# Designing a minibinder against a Chloroflexota WYL domain-containing protein

The binder covers a helix near the N-terminus of the target, together with neighbouring loops and strand residues. This surface mixes exposed hydrophobic side chains with several arginines. The target is a WYL domain-containing protein from a Chloroflexota bacterium, possibly a single domain of it, and the binder has 87 residues. All structures and effects on binding described here are computed, not measured in a laboratory.

Target sequence: MQFSRRSEPLRLIATRLGLPVVETIMRAATVNEALRITVYYHDERAPDSVATLKRGHGSACQLEVVYDKSPRRAMLHYDIPVERYRKLLGALRRAKFDRLDDEEDLPYTGVDWWLIERAAGSFYHDIALCPTSARGHHREVVLALREHLSEAVHQGV

Starting binder: RNYGKLFEIKDPEFVQLIDVMFPLAFEAVARKDFSEEIDEEVSEVIQGFMDYVQEIMAENGNGEINPEHIKKLKSYIKKLRDILESN

This is the structural model for those sequences.
């Protein structure tokens, strides 16, 4: 599985939370598609989080959001209707997510980051972006997630 | 619902090593003066660390950590520090 170079440190958030990589998730016979959003807060005003959506054969997708809270990690589970997931995919397609590169010219320090990973069958693509400064198609991805899957990017308390 | 297997790992040295690796990885990726060869080496070290944690999780369902796990995790951290200090 190829990863974008800018995403490498962000993947340590999921590693710290003990979560399997998306490739491992896709090996399960019950998982046809996966979408993962990793949220990093540079100033620690909220816990970092990893949201993993899995689509199988049922009428709902399973979304699990894990927050890196001290002293304990928190996990929330949501059933996301397949129709809502399809609207999200439509918005990501209009944003050209599958061909979009990481956001250019970002400072690595002093900004928040999202890592978005999409997998379907043998397809895998990821991008890293700053949600507050994103422009163009990167901004369209931010808006798509906020509109259609806000649970994945909601600030934990 | 369970928090996942890593939440049940209580070894303080294991937790500390992950906390040490994170800022080093950010620093290494942020270096704009690294050659392409050095950037590839950084990527291999970070990916190697993450792959090894996944192996530990796969082989150790009850979350027990042994000294060989700690030693190898430390070796990845040392590799990344050596890259940062040499360049």
């Amino acid at each position: 599985m190829q990863f974008s170079r800018r995403s490498e440190p962000l993947r340590l958030i999921a590693t710290r939370l003990g979560l399997p990589v998306v490739e491992t998730i896709m090996r399960a016979a019950t998982v046809n598609e996966a979408l993962r959003i990793t949220v990093y807060y540079h100033d620690e005003r909220a816990p970092d989080s990893v949201a993993t959506l899995k689509r199988g054969h049922g009428s709902a997708c399973q979304l699990e959001v894990v927050y890196d809270k001290s002293p304990r990690r928190a996990m929330l589970h949501y059933d996301i209707p397949v129709e809502r997931y399809r609207k999200l995919l439509g918005a990501l397609r209009r944003a050209k997510f599958d061909r979009l590169d990481d956001e250019e010219d970002l400072p690595y320090t002093g900004v928040d980051w999202w890592l978005i990973e999409r997998a379907a069958g043998s397809f895998y693509h990821d991008i890293a972006l700053c949600p507050t400064s994103a422009r163009g198609h990167h901004r369209e991805v931010v808006l798509a997630l906020r509109e259609h899957l806000s649970e994945a990017v909601h600030q934990g308390v | 619902r369970n928090y996942g297997k890593l939440f049940e790992i209580k070894d303080p040295e294991f937790v500390q090593l992950i906390d040490v690796m994170f800022p080093l990885a950010f620093e290494a990726v942020a270096r704009k003066d690294f050659s392409e060869e050095i950037d590839e080496e950084v990527s291999e070290v970070i990916q190697g660390f993450m792959d090894y944690v996944q192996e530990i999780m796969a082989e150790n369902g009850n979350g027990e950590i042994n000294p060989e796990h700690i030693k190898k995790l430390k070796s990845y951290i040392k590799k990344l520090r050596d890259i940062l200090e040499s360049n």

At the start, binder helices 1 and 2 lie against the target helix, around its P9 and L12. Each round makes substitutions in the template, meaning the best design so far, and is judged against it. Substitutions always refer to the binder.

Round 1. F22K replaces a helix 1 phenylalanine that rests against target P9, L12, I13 and Y40. Predicted affinity increases sharply, and this design becomes the template. K22 forms a salt bridge with target D48, while binder M21 loses its contact with target L12. Although the site looks hydrophobic, pairing with the aspartate is apparently worth more than the ring's packing.

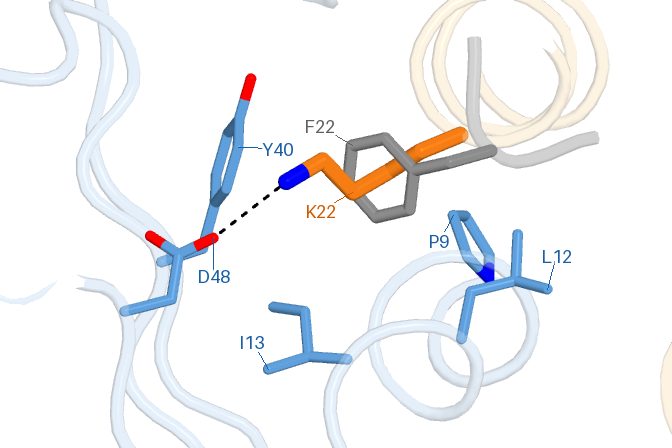
F22K beside target P9, L12, I13, Y40 and D48, with the old side chain gray, the new one orange and target residues blue. These views use one predicted model apiece and draw its polar contacts as dashes; the discussion ignores those that don't recur across predictions.

Round 2. R1P changes the binder's first residue, which has no stable contact with the target. Predicted affinity is essentially unchanged, so the template stays. Proline makes no lasting contact either, as might be expected at a loose chain end.

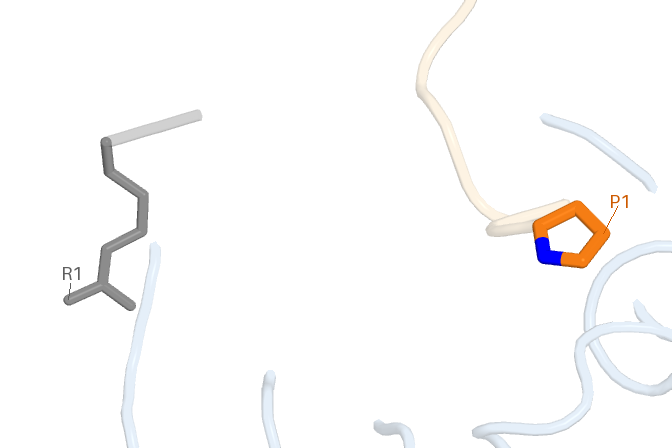
R1P, with the old binder laid onto the new pose and no target residue near enough to draw.

Round 3. A30S adds a hydroxyl to a helix 1 alanine that touches target Y108. There is no appreciable change in predicted affinity, and the substitution is dropped. Serine keeps the Y108 contact and probably adds too little to matter. Elsewhere, binder Q47 gains a contact with target F3, and binder V29 loses a backbone hydrogen bond to target R6.

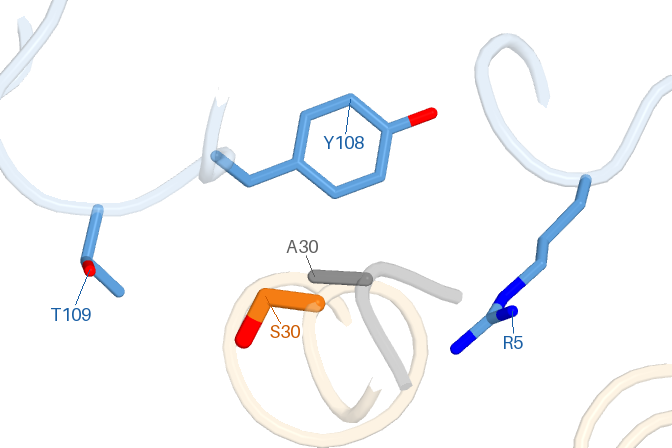
A30S with target R5, Y108 and T109.

Round 4. L6N and V15R are made together. L6, in the binder's N-terminal loop, has no steady partner, and V15, in helix 1, only grazes target R16. Predicted affinity increases, and both enter the template. N6 lies against target L19 and hydrogen bonds to target E64 and, through backbone, R73. R15 packs against target R16 despite their like charges. Binder E8 also gains a hydrogen bond to the target R73 backbone, and binder I9 reaches target G18. Better anchoring of the loop is a plausible cause, but neither substitution can be credited alone.

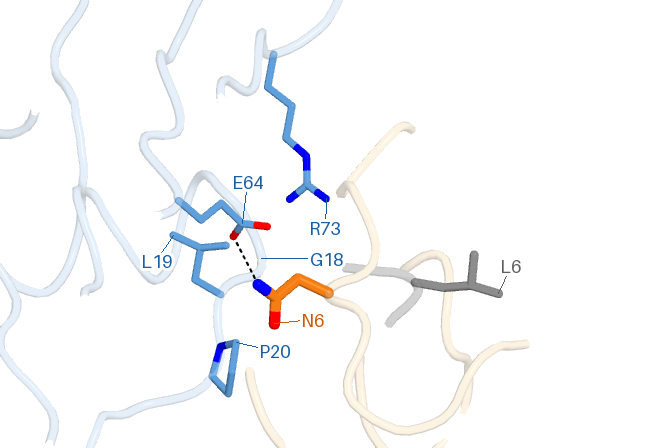
L6N with target G18, L19, P20, E64 and R73, the old binder laid onto the new pose.

Round 5. A30E returns to the alanine beside target Y108. The result is an increase in predicted affinity, and E30 is carried forward. Y108 remains its only partner, so the contacts do not explain the gain. Glutamate may cover more of the ring than alanine or serine can, or its charge may suit this arginine-rich surface.

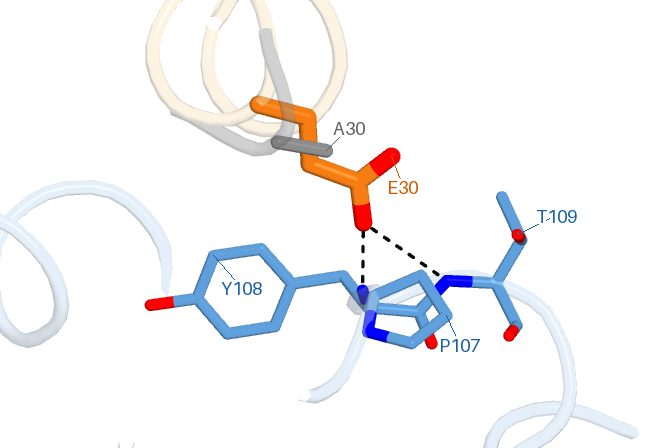
A30E with target P107, Y108 and T109.

Round 6. Y3F removes the hydroxyl from a loop tyrosine that brushes target E64 and M75. Predicted affinity decreases, and Y3 is retained. The phenylalanine settles against target T24 and R27 instead, which suggests that the hydroxyl helps keep this end of the binder in a more favorable position.

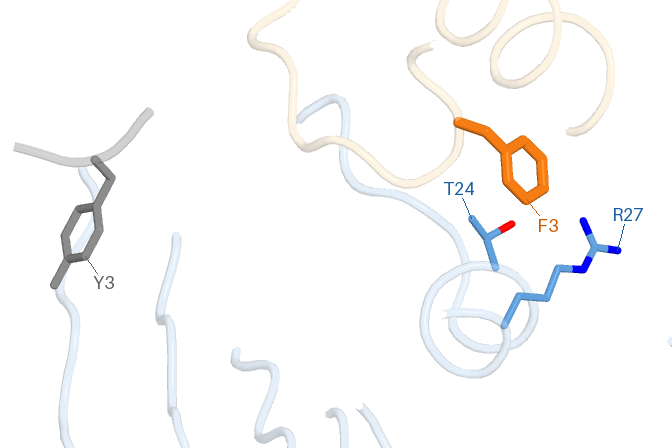
Y3F with target T24 and R27, the old binder laid onto the new pose.

Round 7. E8L replaces a loop glutamate that forms a salt bridge with target R72, packs against target R73 and hydrogen bonds to the R73 backbone. A large decrease in predicted affinity follows, leaving the template as it is. Leucine finds no stable partner, and the binder's pose shifts. With neither charge nor hydrogen-bonding groups, its side chain probably cannot hold the loop at these arginines.

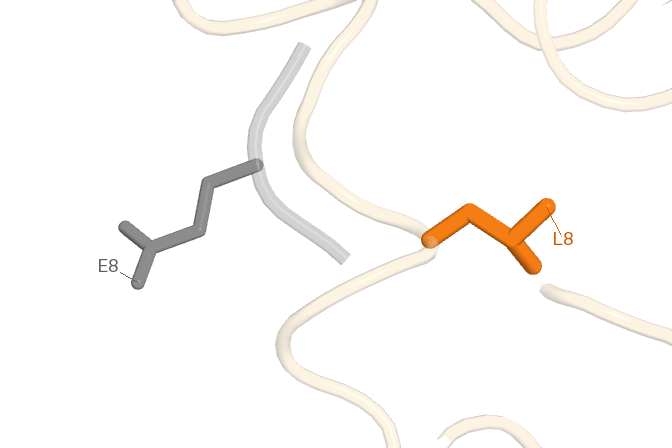
E8L, with the old binder laid onto the new pose and no target residue within drawing range.

Round 8. I9A shortens a loop residue that rests on target G18, and D39E lengthens a helix 2 residue salt-bridged to target R5. Together they decrease predicted affinity, and neither is kept. E39 preserves the bridge and adds packing against R5, but A9 loses contact. Binder E8 gives up its hydrogen bond to target R73 and pairs with target R16. A displaced loop may be responsible, though the two effects are not separated.

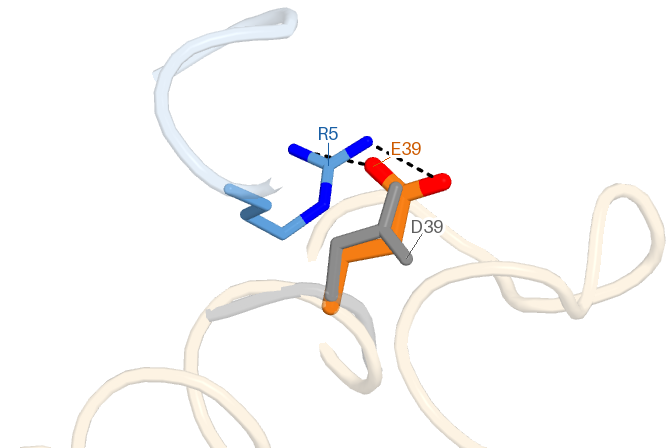
D39E with target R5.

Round 9. K5E reverses the charge of a loop lysine that lightly touches target R73. Predicted affinity decreases, so the template keeps K5. The glutamate touches R73 just as lightly and forms no salt bridge. The contacts offer no explanation for the loss.

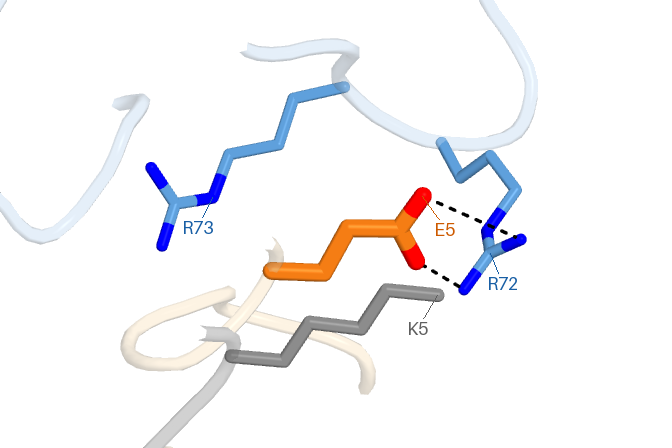
K5E with target R72 and R73.

Round 10. R15N and F26Y both alter helix 1. In the template, R15 lies against target R16 and hydrogen bonds to the target P71 backbone, while F26 packs against target P9, L10, Y40 and Y108. The pair decreases predicted affinity and is set aside. N15 stays beside R16, with a backbone hydrogen bond to it, but no longer reaches P71. Y26 loses L10, perhaps because its hydroxyl reseats the ring. Either loss could account for the result.

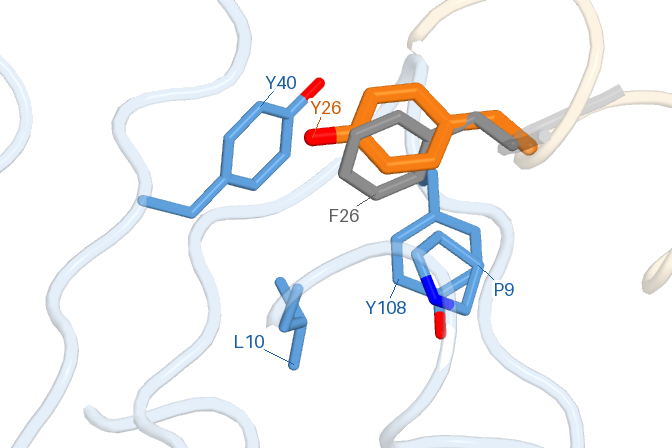
F26Y with target P9, L10, Y40 and Y108.

Round 11. N2S changes a loop residue with no steady contact, and M50I changes a helix 2 methionine lying on target R11, L12 and T15. Predicted affinity holds about level, and the template stands. S2 grazes target H77, and I50 keeps R11 and L12 but loses T15. Binder Q54 gains contacts with target V21, while binder E8 loses its hydrogen bond to target R73. These changes may offset one another.

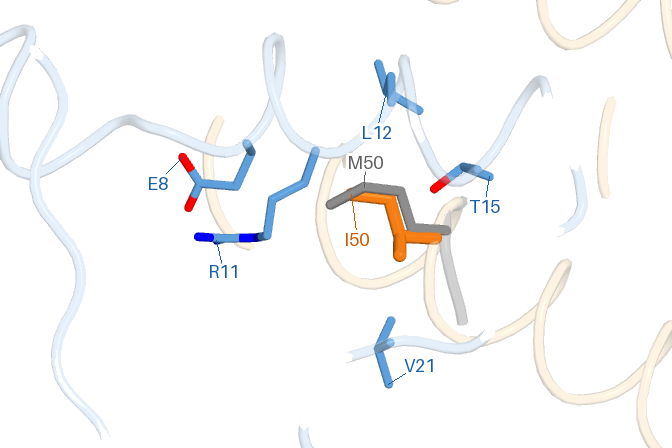
M50I with target E8, R11, L12, T15 and V21.

Round 12. D19Y replaces a helix 1 aspartate that packs against target R16 and forms a salt bridge with it. Predicted affinity decreases steeply, and D19 stays. Tyrosine still touches R16 and adds a hydrogen bond to target E44, but the charge pair is gone. That pairing may matter especially because binder R15 places another positive charge nearby.

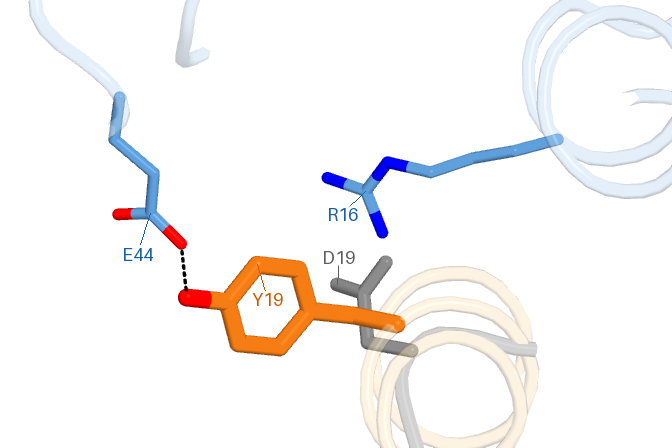
D19Y with target R16 and E44.

Round 13. E8Q neutralizes the glutamate held by target R72 and R73, and F26I removes the ring that sits among target P9, L10, Y40 and Y108. The decrease in predicted affinity is large, and both are discarded. Q8 merely brushes target L17, and I26 keeps only P9 and Y40. Binder I9, V29 and M50 also lose contacts. Two separate parts of the interface appear to loosen, and the share of each is unknown.

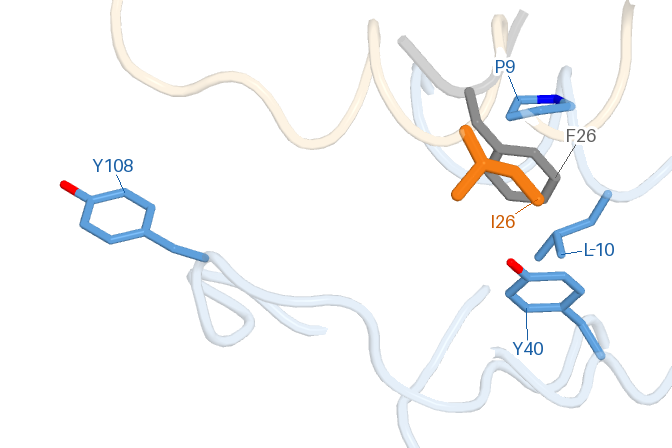
F26I with target P9, L10, Y40 and Y108.

Round 14. S43T adds a methyl group to a helix 2 serine that hydrogen bonds to target E8. Predicted affinity decreases, and serine is kept. Threonine preserves the bond and adds packing against the same glutamate, so no lost contact accounts for the result. Its branched side chain may fit this helical position less comfortably.

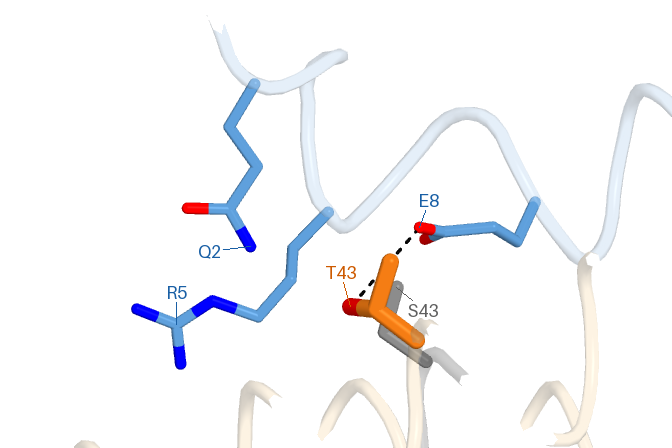
S43T with target Q2, R5 and E8.

Round 15. K5E, at the lysine that brushes target R73, is now combined with Y76F, at a helix 3 tyrosine with no stable target contact. Predicted affinity stays about the same, and the template is unchanged. Neither new residue holds a contact, though binder Q54 picks up target V21. Y76F may offset the decrease seen with K5E alone, or that decrease may not be robust.

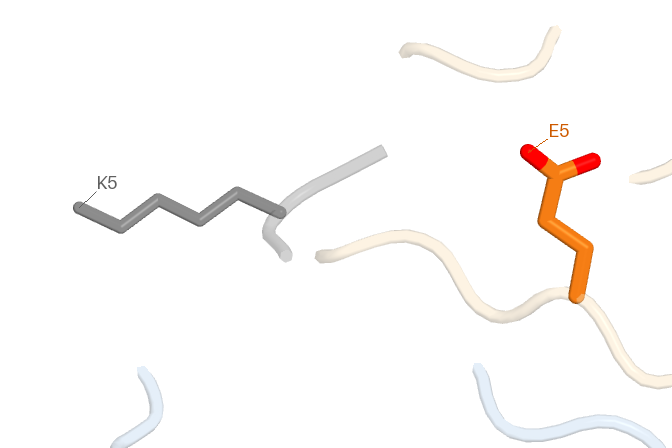
K5E, with the old binder laid onto the new pose and no target residue close enough to show.

Round 16. E8Y puts an aromatic ring in place of the glutamate that engages target R72 and R73. This decreases predicted affinity and is not adopted. Tyrosine packs against R73 but makes neither the salt bridge nor the backbone hydrogen bond. The remaining packing may be why the loss is smaller than with leucine.

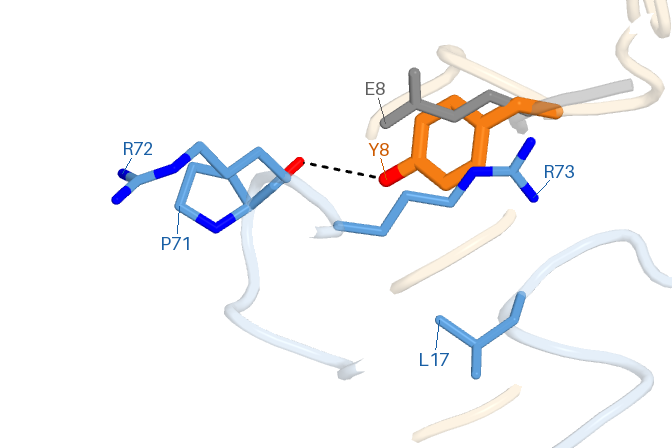
E8Y with target L17, P71, R72 and R73.

Round 17. E8G removes the side chain that pairs with target R72 and lies along R73. Predicted affinity decreases greatly, and the template keeps E8. Glycine only skims target L17, G18 and R73, and new contacts from binder F7 to target V66 and binder I9 to target R16 do not compensate. Every replacement tried here loses the R72 salt bridge, which points to a need for the negative charge.

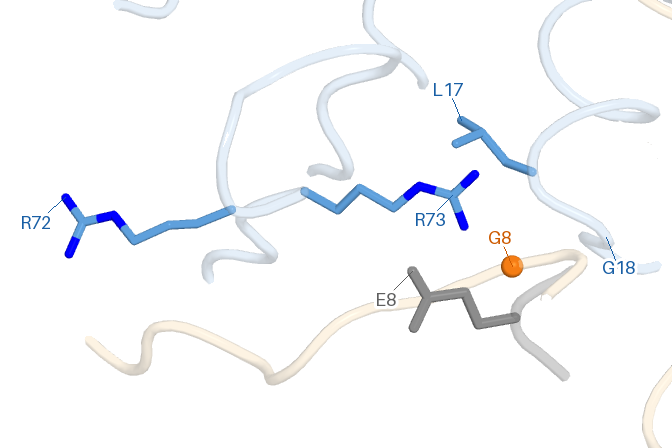
E8G with target L17, G18, R72 and R73.

The best design overall comes from round 5 and carries L6N, V15R, F22K and A30E. Its predicted affinity is far higher than that of the starting binder, and its interface is modelled with confidence.

Final binder: RNYGKNFEIKDPEFRQLIDVMKPLAFEAVERKDFSEEIDEEVSEVIQGFMDYVQEIMAENGNGEINPEHIKKLKSYIKKLRDILESN

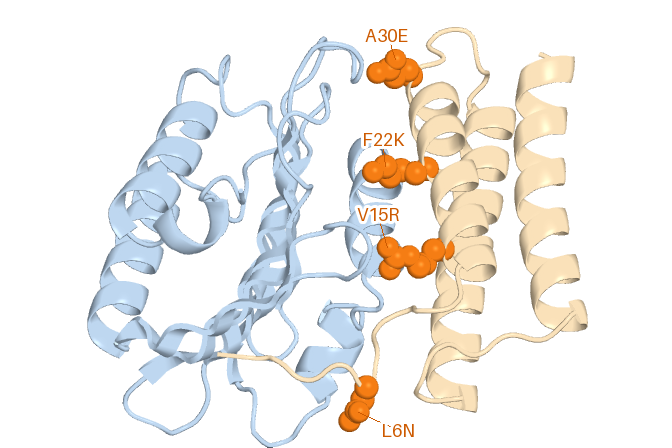
The final complex, with the target pale blue, the binder pale orange and the side chains that differ from the start as orange spheres.

The predictions favor a hydrophobic center bordered by matched charges. The clearest preferences are for a lysine at binder position 22 to pair with target D48, a glutamate at 8 for target R72 and R73, and an aspartate at 19 for target R16. Glutamate at 30, beside target Y108, is preferred to alanine or serine. N6 and R15 are supported only as a pair, and of the two only R15 keeps steady contacts in the final model.

In the center, binder A25, F26 and V29 cover target P9, with F26 also reaching L10, Y40 and Y108, while binder M21, F49 and M50 cover target L12. Along helix 2, binder D39 pairs with target R5, and the small S43 hydrogen bonds to target E8. The predictions argue against uncharged replacements at binder positions 8 and 19, threonine at 43 and phenylalanine at 3. Changes to I9 and F26 also look unfavorable, although they were tried only alongside other substitutions.